User: The target is a bacterial BFN domain-containing protein, possibly just one domain of it. The site combines strands, loops and acidic helical stretches, and the binder is an 80-residue minibinder.

Target sequence: MDYIQVDIIGLSTSPSSGGAYALVLGETHGNRRLPIIIGAFEAQAIALELEKIQPPRPMTHDLLSNLFEALGAEVTDIVIDDLREGTFFAKVRYVYDDEEAQLDSRPSDAVALAVRTDAPIFVAASVLEEAGIPADDEDIDAPEADDAPQRVVTSGGGGGSRLERMEGQLQKAIEEEDYEMAAKLRDEIERMKSEN

Starting binder: GYHFSDEELDKLTRAFHIYFNNVIGYDFDDLMENASVDEVVDIAFDFLRNFLGFSNPRTLDYYRDLMRQLYYYYRRMRHQ

Predicted structure:
Amino acid sequence: MDYIQVDIIGLSTSPSSGGAYALVLGETHGNRRLPIIIGAFEAQAIALELEKIQPPRPMTHDLLSNLFEALGAEVTDIVIDDLREGTFFAKVRYVYDDEEAQLDSRPSDAVALAVRTDAPIFVAASVLEEAGIPADDEDIDAPEADDAPQRVVTSGGGGGSRLERMEGQLQKAIEEEDYEMAAKLRDEIERMKSEN
Amino acid sequence: GYHFSDEELDKLTRAFHIYFNNVIGYDFDDLMENASVDEVVDIAFDFLRNFLGFSNPRTLDYYRDLMRQLYYYYRRMRHQ
């Protein structure tokens, strides 16, 4: 099974979704996005870790991450490897006692664990083929420019490429007068820069 | 505009079927059969703009061309 590395583009919600959130994943080296519907509690868990906000007491996904560490199990990655009747399925892959193993998981929980353990996120090529939504190269990583497809668009899995993409998104948010989003992006960019 | 092959449109019909039914809250088949193309484009734009964060005018033009071609592709294949 072929796997494609993805990054977390962000979390969003729609007025028409009744309070549901989308976890938006994007190909590290491509132009497809994969929106996955997740619950508000799981969205909060992902957002808190992405913003490096630590609650006073460990919450469920902190406890999950701590359990792997306490047992000496290492999360190696997560994979979103199946889509059946509109439902996405994930696996948490790990090593424990020198043996490889995996757990069935919702994508939301697997991603919440991945961000806490810095594990890479993969999506099966078949899942991206079935449910991936292509974006114009300019929307992924370019400022407002020509629609020429040769603009460099890819975010790498590395911090530098992700940071460059987020800076482009900040510019877009400002240009579109989405100042709430702009403030969130600026805070996240500053956080990423200060952590290095 | 942009042009999309029948293979691309077939794949994206399945993807948008998933998102209309499970995210936006429309019966995709009913909408594609009974709504105008402009109504379908407007609903898709709400999804793209508000849920996926796509708001660049060129990106919206790209998806307008996609959704229009997908609408007519769906109706063509449904009525063969």

Reply: All structures and binding effects discussed here are computed predictions, not laboratory measurements. Each step is compared with the parent sequence, the best design so far.

User: The starting binder has no reliable placement on the target, so Y63 in its helix 4 has no assignable contacts. Assess whether Y63L damages binding.

Reply: It does; predicted binding suffers. The variant cannot be placed reliably either, so contacts offer no explanation.

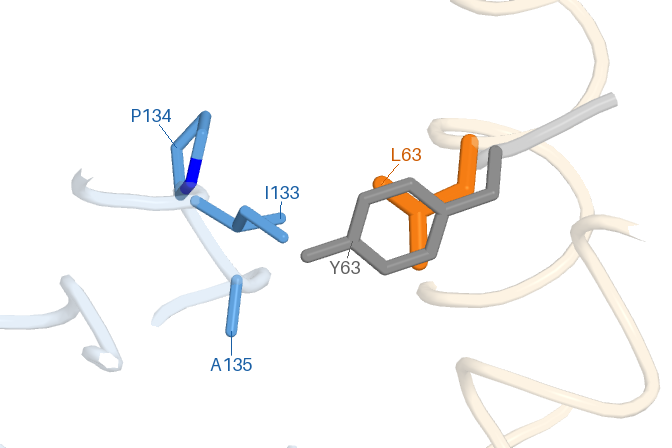
Y63L is shown with target I133, P134 and A135, with the old side chain gray, the new one orange and target residues blue. Throughout, dashed lines are the polar contacts of just the one model drawn; the text goes by what most predictions agree on, which may be fewer bonds.

User: Binder Y19 in helix 1 and N50 in helix 3 also lack defined partners. Does Y19T/N50M weaken the interaction?

Reply: Yes, it weakens the modelled interaction. Placement remains uncertain, and neither change can be blamed alone.

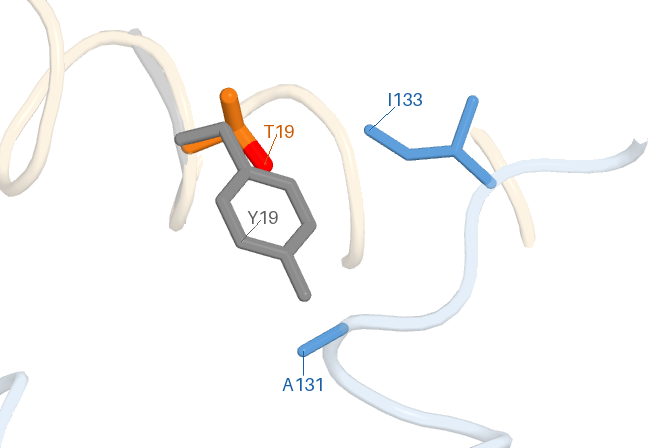
Y19T is shown with target A131 and I133, the old binder overlaid on the new pose.

User: Take that same unplaced tyrosine and pick the word for Y19H binding: stronger or weaker?

Reply: Much stronger, by prediction, and this becomes the parent sequence. The binder now settles with H19 against target P35 and I133, hydrogen-bonded to the A131 backbone. Histidine probably suits this spot by combining a compact ring with a well-placed polar nitrogen.

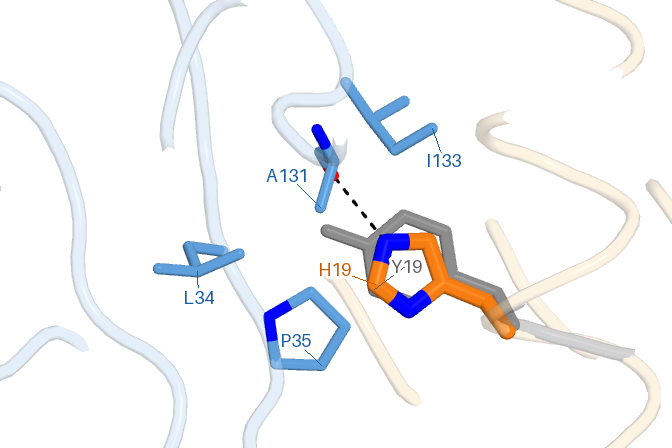
Y19H is shown with target L34, P35, A131 and I133, the old binder overlaid on the new pose.

User: Binder loop residue G53 grazes target R33, while T59 in helix 4 contacts target D136 and hydrogen-bonds to D139. Should I worry that G53D/T59H might wreck binding?

Reply: Yes, binding is predicted to worsen greatly, and the placement becomes unreliable. The loop may need glycine's flexibility, or histidine may fail to replace threonine's bond.

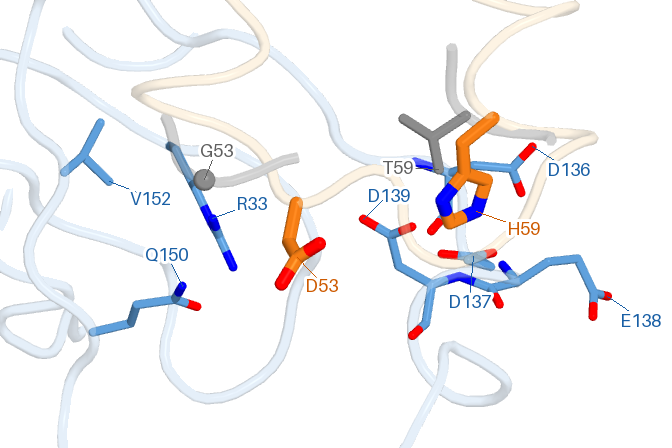
G53D/T59H is overlaid on the earlier pose near target R33, D136 and D139.

User: I18 in binder helix 1 rests against target E130. Is I18F likely to strengthen binding?

Reply: No, predicted binding falls sharply. The ring reaches target L83, G86, F88 and A131, but binder N22 loses its hydrogen bond to the G86 backbone. The added bulk may disturb its neighbours' fit.

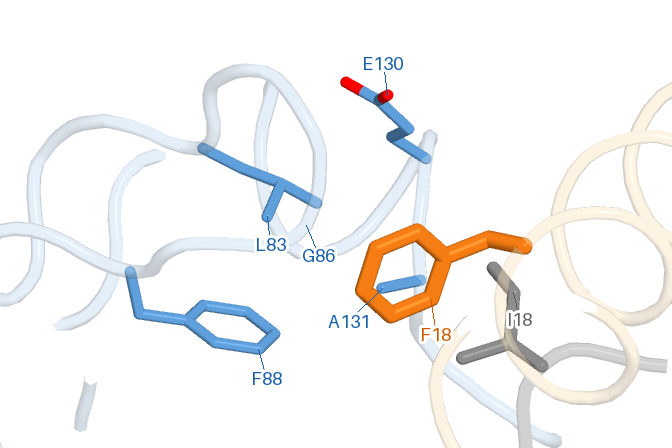
I18F is shown with target L83, G86, F88, E130 and A131.

User: F51 in binder helix 3 lies against target S12 and A22. Assess whether F51I damages binding.

Reply: It doesn't; computed binding improves greatly, and F51I joins the parent sequence. The isoleucine still contacts target S12, and its backbone now hydrogen-bonds to that residue. A smaller side chain plausibly lets the main chain approach.

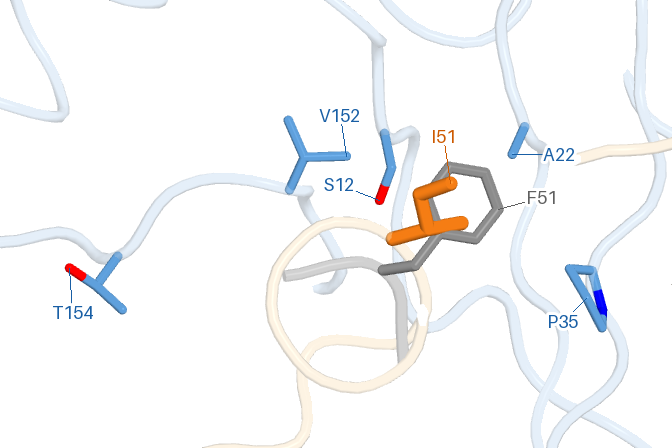
F51I is shown with target S12, A22 and P35.

User: Binder L52 in helix 3 contacts target P35 and I133, and its backbone bonds to R33. Binder Y62 in helix 4 has no lasting contact. Does L52H/Y62N weaken the interaction?

Reply: Yes, severely in the prediction, leaving no dependable placement. Histidine may suit that nonpolar patch poorly, though Y62N could also unsettle the binder's fold.

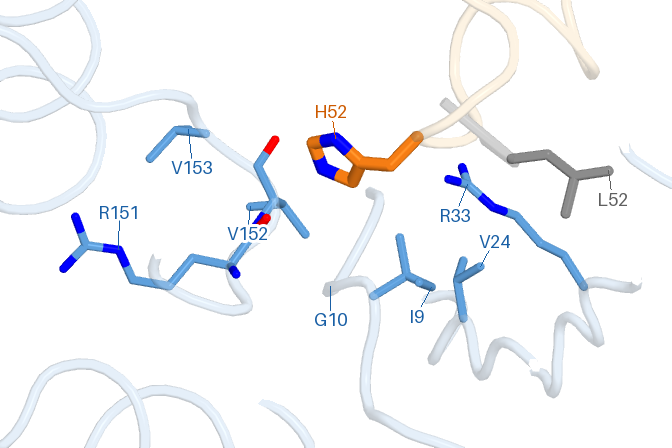
L52H is overlaid on the earlier pose near target I9, G10, V24 and R33.

User: Binder L12 in helix 1 just brushes target P134, and binder loop residue N56 has no steady partner. Is L12Y/N56S stronger or weaker?

Reply: Stronger, as modelled, and both changes enter the parent sequence. Binder Y12 rests on target P134, while binder S56 contacts target D139 and makes a backbone hydrogen bond to it. Binder T59 also gains contact with target A135 and a bond to the D136 backbone. Ring-on-proline packing, a better-seated loop or both could be responsible.

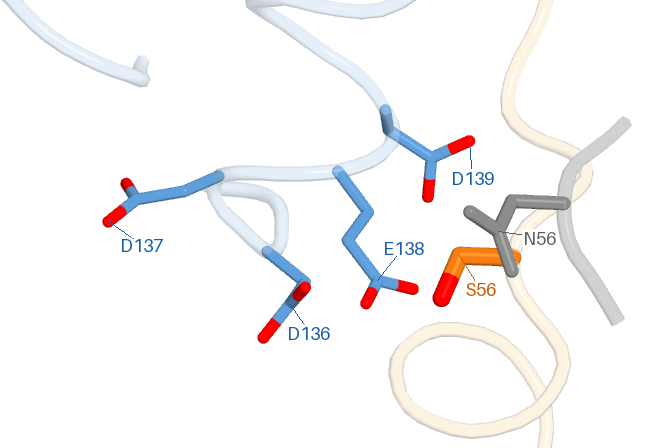
N56S is shown with target D136, D137, E138 and D139.

User: Binder H19 holds target P35, A131 and I133, while binder loop residue F54 spans target R33, P134, A135 and D139. I'm worried H19S/F54Q might wreck binding. Should I be?

Reply: Yes, binding is predicted to be much worse. Both replacements only skim the target, the binder shifts, and its S55 and S56 lose their backbone bonds to target D139. Removing both rings probably leaves too little packing surface.

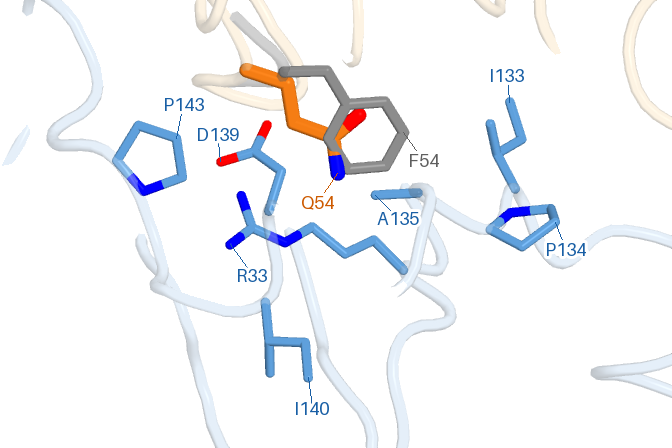
F54Q is shown with target R33, P134, A135 and D139.

User: The backbone of binder loop residue S55 bonds to target D139. Binder Y63 now contacts target I133 and bonds to the P134 backbone. Is S55D/Y63L likely to strengthen binding?

Reply: No, it is expected to weaken it. The aspartate holds no steady contact, and the leucine only grazes target I133 and P134. Repulsion from the acidic stretch and loss of tyrosine's hydroxyl are both plausible causes.

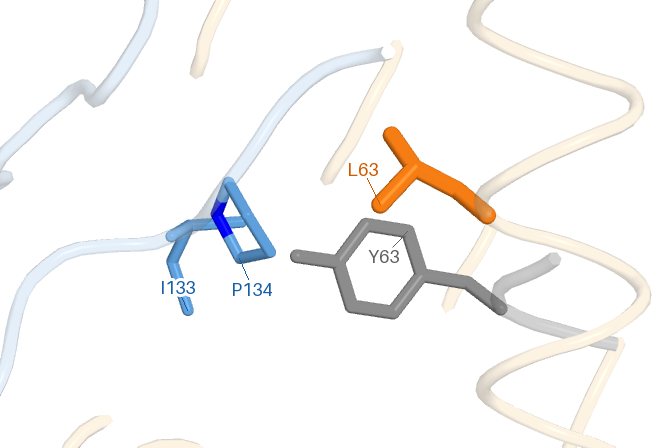
Y63L is shown with target I133 and P134.

User: Binder N50 lightly touches target S12 and P149. Assess whether N50D damages binding.

Reply: It doesn't; predicted binding is stable, and the parent sequence stays. Aspartate only brushes target S12 and R151, apparently too lightly for its charge to matter.

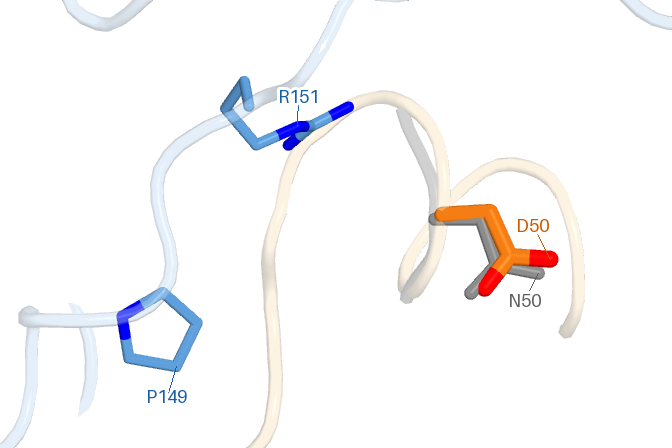
N50D is shown with target P149 and R151.

User: K11 in binder helix 1 forms a salt bridge with target E129. Does K11H weaken the interaction?

Reply: No, the computed interaction is essentially unaffected, and lysine stays. Histidine leans on target E129 without the bridge, suggesting that this charge pair is dispensable.

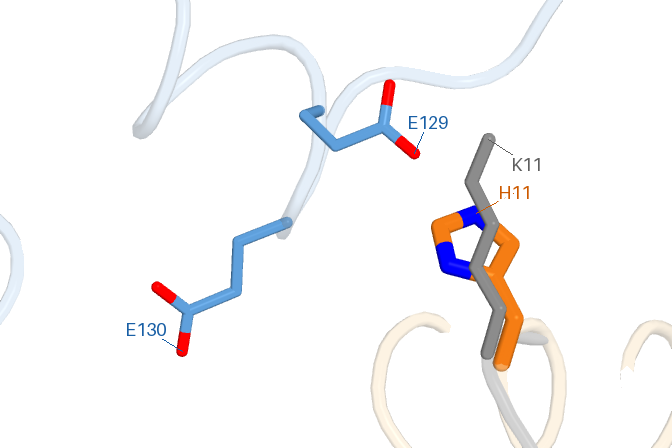
K11H is shown with target E129 and E130.

User: Binder F54 lies across target R33, P134, A135 and D139. With F54N alone, is binding stronger or weaker?

Reply: Far weaker, by prediction. Asparagine keeps no lasting contact, the binder shifts, and its V23 loses a backbone bond to target S14. The phenyl ring seems to brace the wider interface.

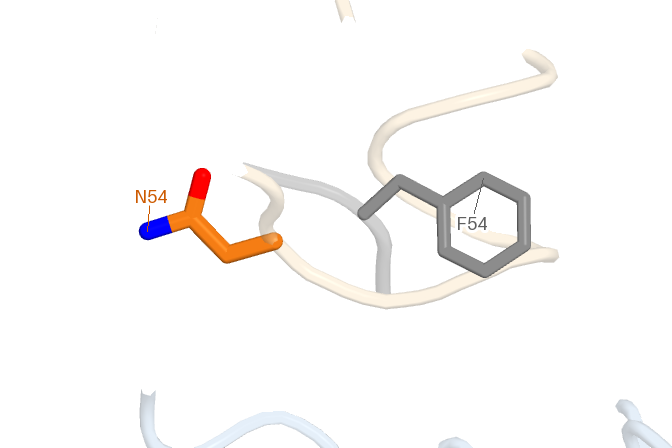
F54N is shown with the old binder overlaid on the new pose and no target residue near enough to draw.

User: Binder H19 sits against target P35, A131 and I133 and bonds to the A131 backbone. Should I worry about H19F?

Reply: Yes, binding is predicted to worsen. Phenylalanine keeps those neighbours but cannot form the hydrogen bond, and binder N22 loses its bond to target G86. Packing alone appears not to replace histidine.

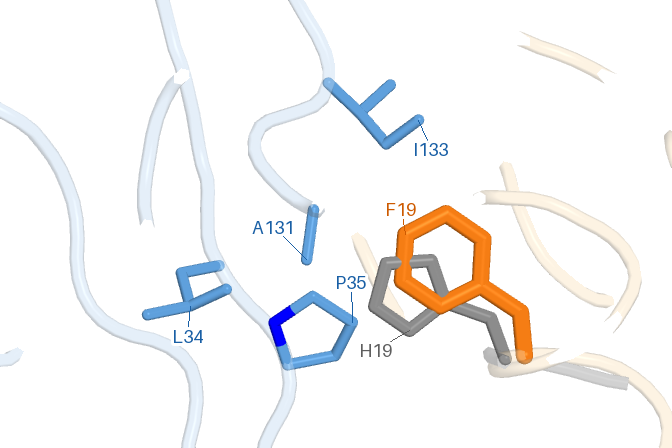
H19F is shown with target L34, P35, A131 and I133.

User: F47 in binder helix 3 presses on target P35. Is F47Y likely to strengthen binding?

Reply: No, modelled binding weakens. Tyrosine scarcely reaches target P35, and binder F54 loses its packing against target P134 and D139. The added hydroxyl may fit this nonpolar spot poorly.

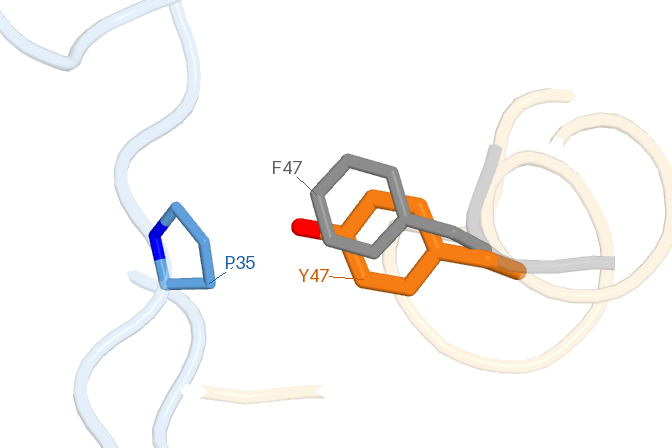
F47Y is shown with target P35.

User: Returning to binder N50, which skims target S12 and P149, assess whether N50E damages binding.

Reply: It doesn't; predicted binding is about the same, and the parent sequence stands. Glutamate only brushes target S12. As with aspartate, the position seems too peripheral to matter much.

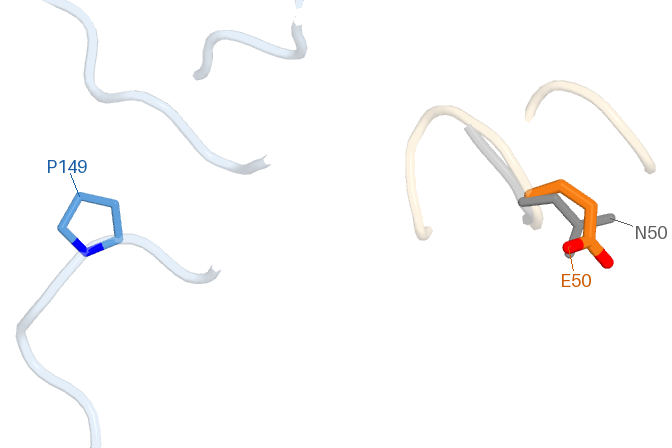
N50E is shown with target P149.

User: Binder I18 contacts target E130, and binder H19 meets target P35 and I133 while bonding to A131. Does I18W/H19M weaken the interaction?

Reply: Yes, the predicted loss is large. Tryptophan reaches target L83, G86, F88 and A131, while methionine retains only I133. The binder shifts, and its N22 loses the bond to target G86. This echoes I18F, although losing histidine may also contribute.

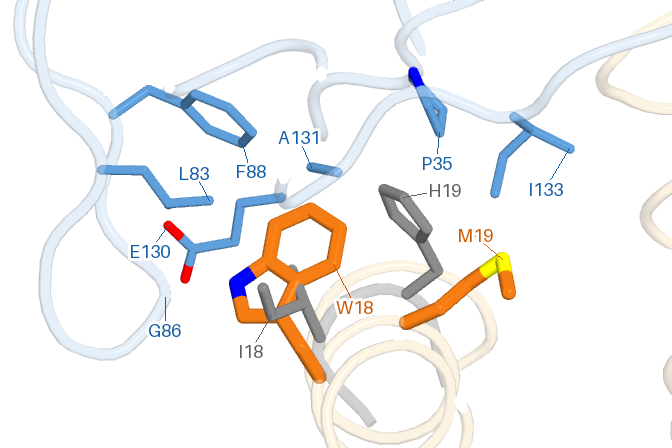
I18W/H19M is shown with target P35, L83, G86, F88, E130, A131 and I133.

User: Which design is best overall, and what does this target want?

Reply: The best carries L12Y/Y19H/F51I/N56S and is predicted to bind far better than the start, with a confidently modelled interface.

Final binder: GYHFSDEELDKYTRAFHIHFNNVIGYDFDDLMENASVDEVVDIAFDFLRNILGFSSPRTLDYYRDLMRQLYYYYRRMRHQ

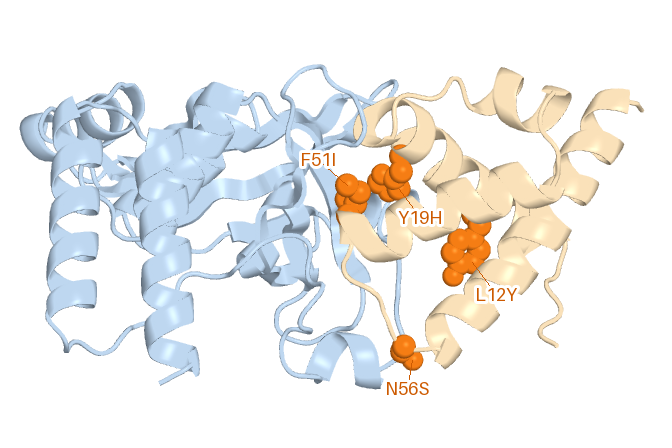
The whole complex shows the target in pale blue and the binder in pale orange, with side chains that differ from the start as orange spheres.

The predictions favor covering the target's nonpolar P35, I133 and P134 while hydrogen-bonding to nearby backbone. On the binder, that means histidine at 19 for both packing and bonding, phenylalanine at 47 and 54, and the smaller isoleucine at 51. Isoleucine at 18 preserves binder N22's bond to target G86.

Paired changes give less certain support for binder tyrosines at 12 and 63, leucine at 52, glycine at 53, and small, uncharged polar residues at 55, 56 and 59 beside target D136 and D139. Binder positions 11 and 50 tolerate the single changes tried.

The predictions argue against bulky rings at binder position 18, replacing histidine at 19, adding a hydroxyl at 47, and polar amides at 54.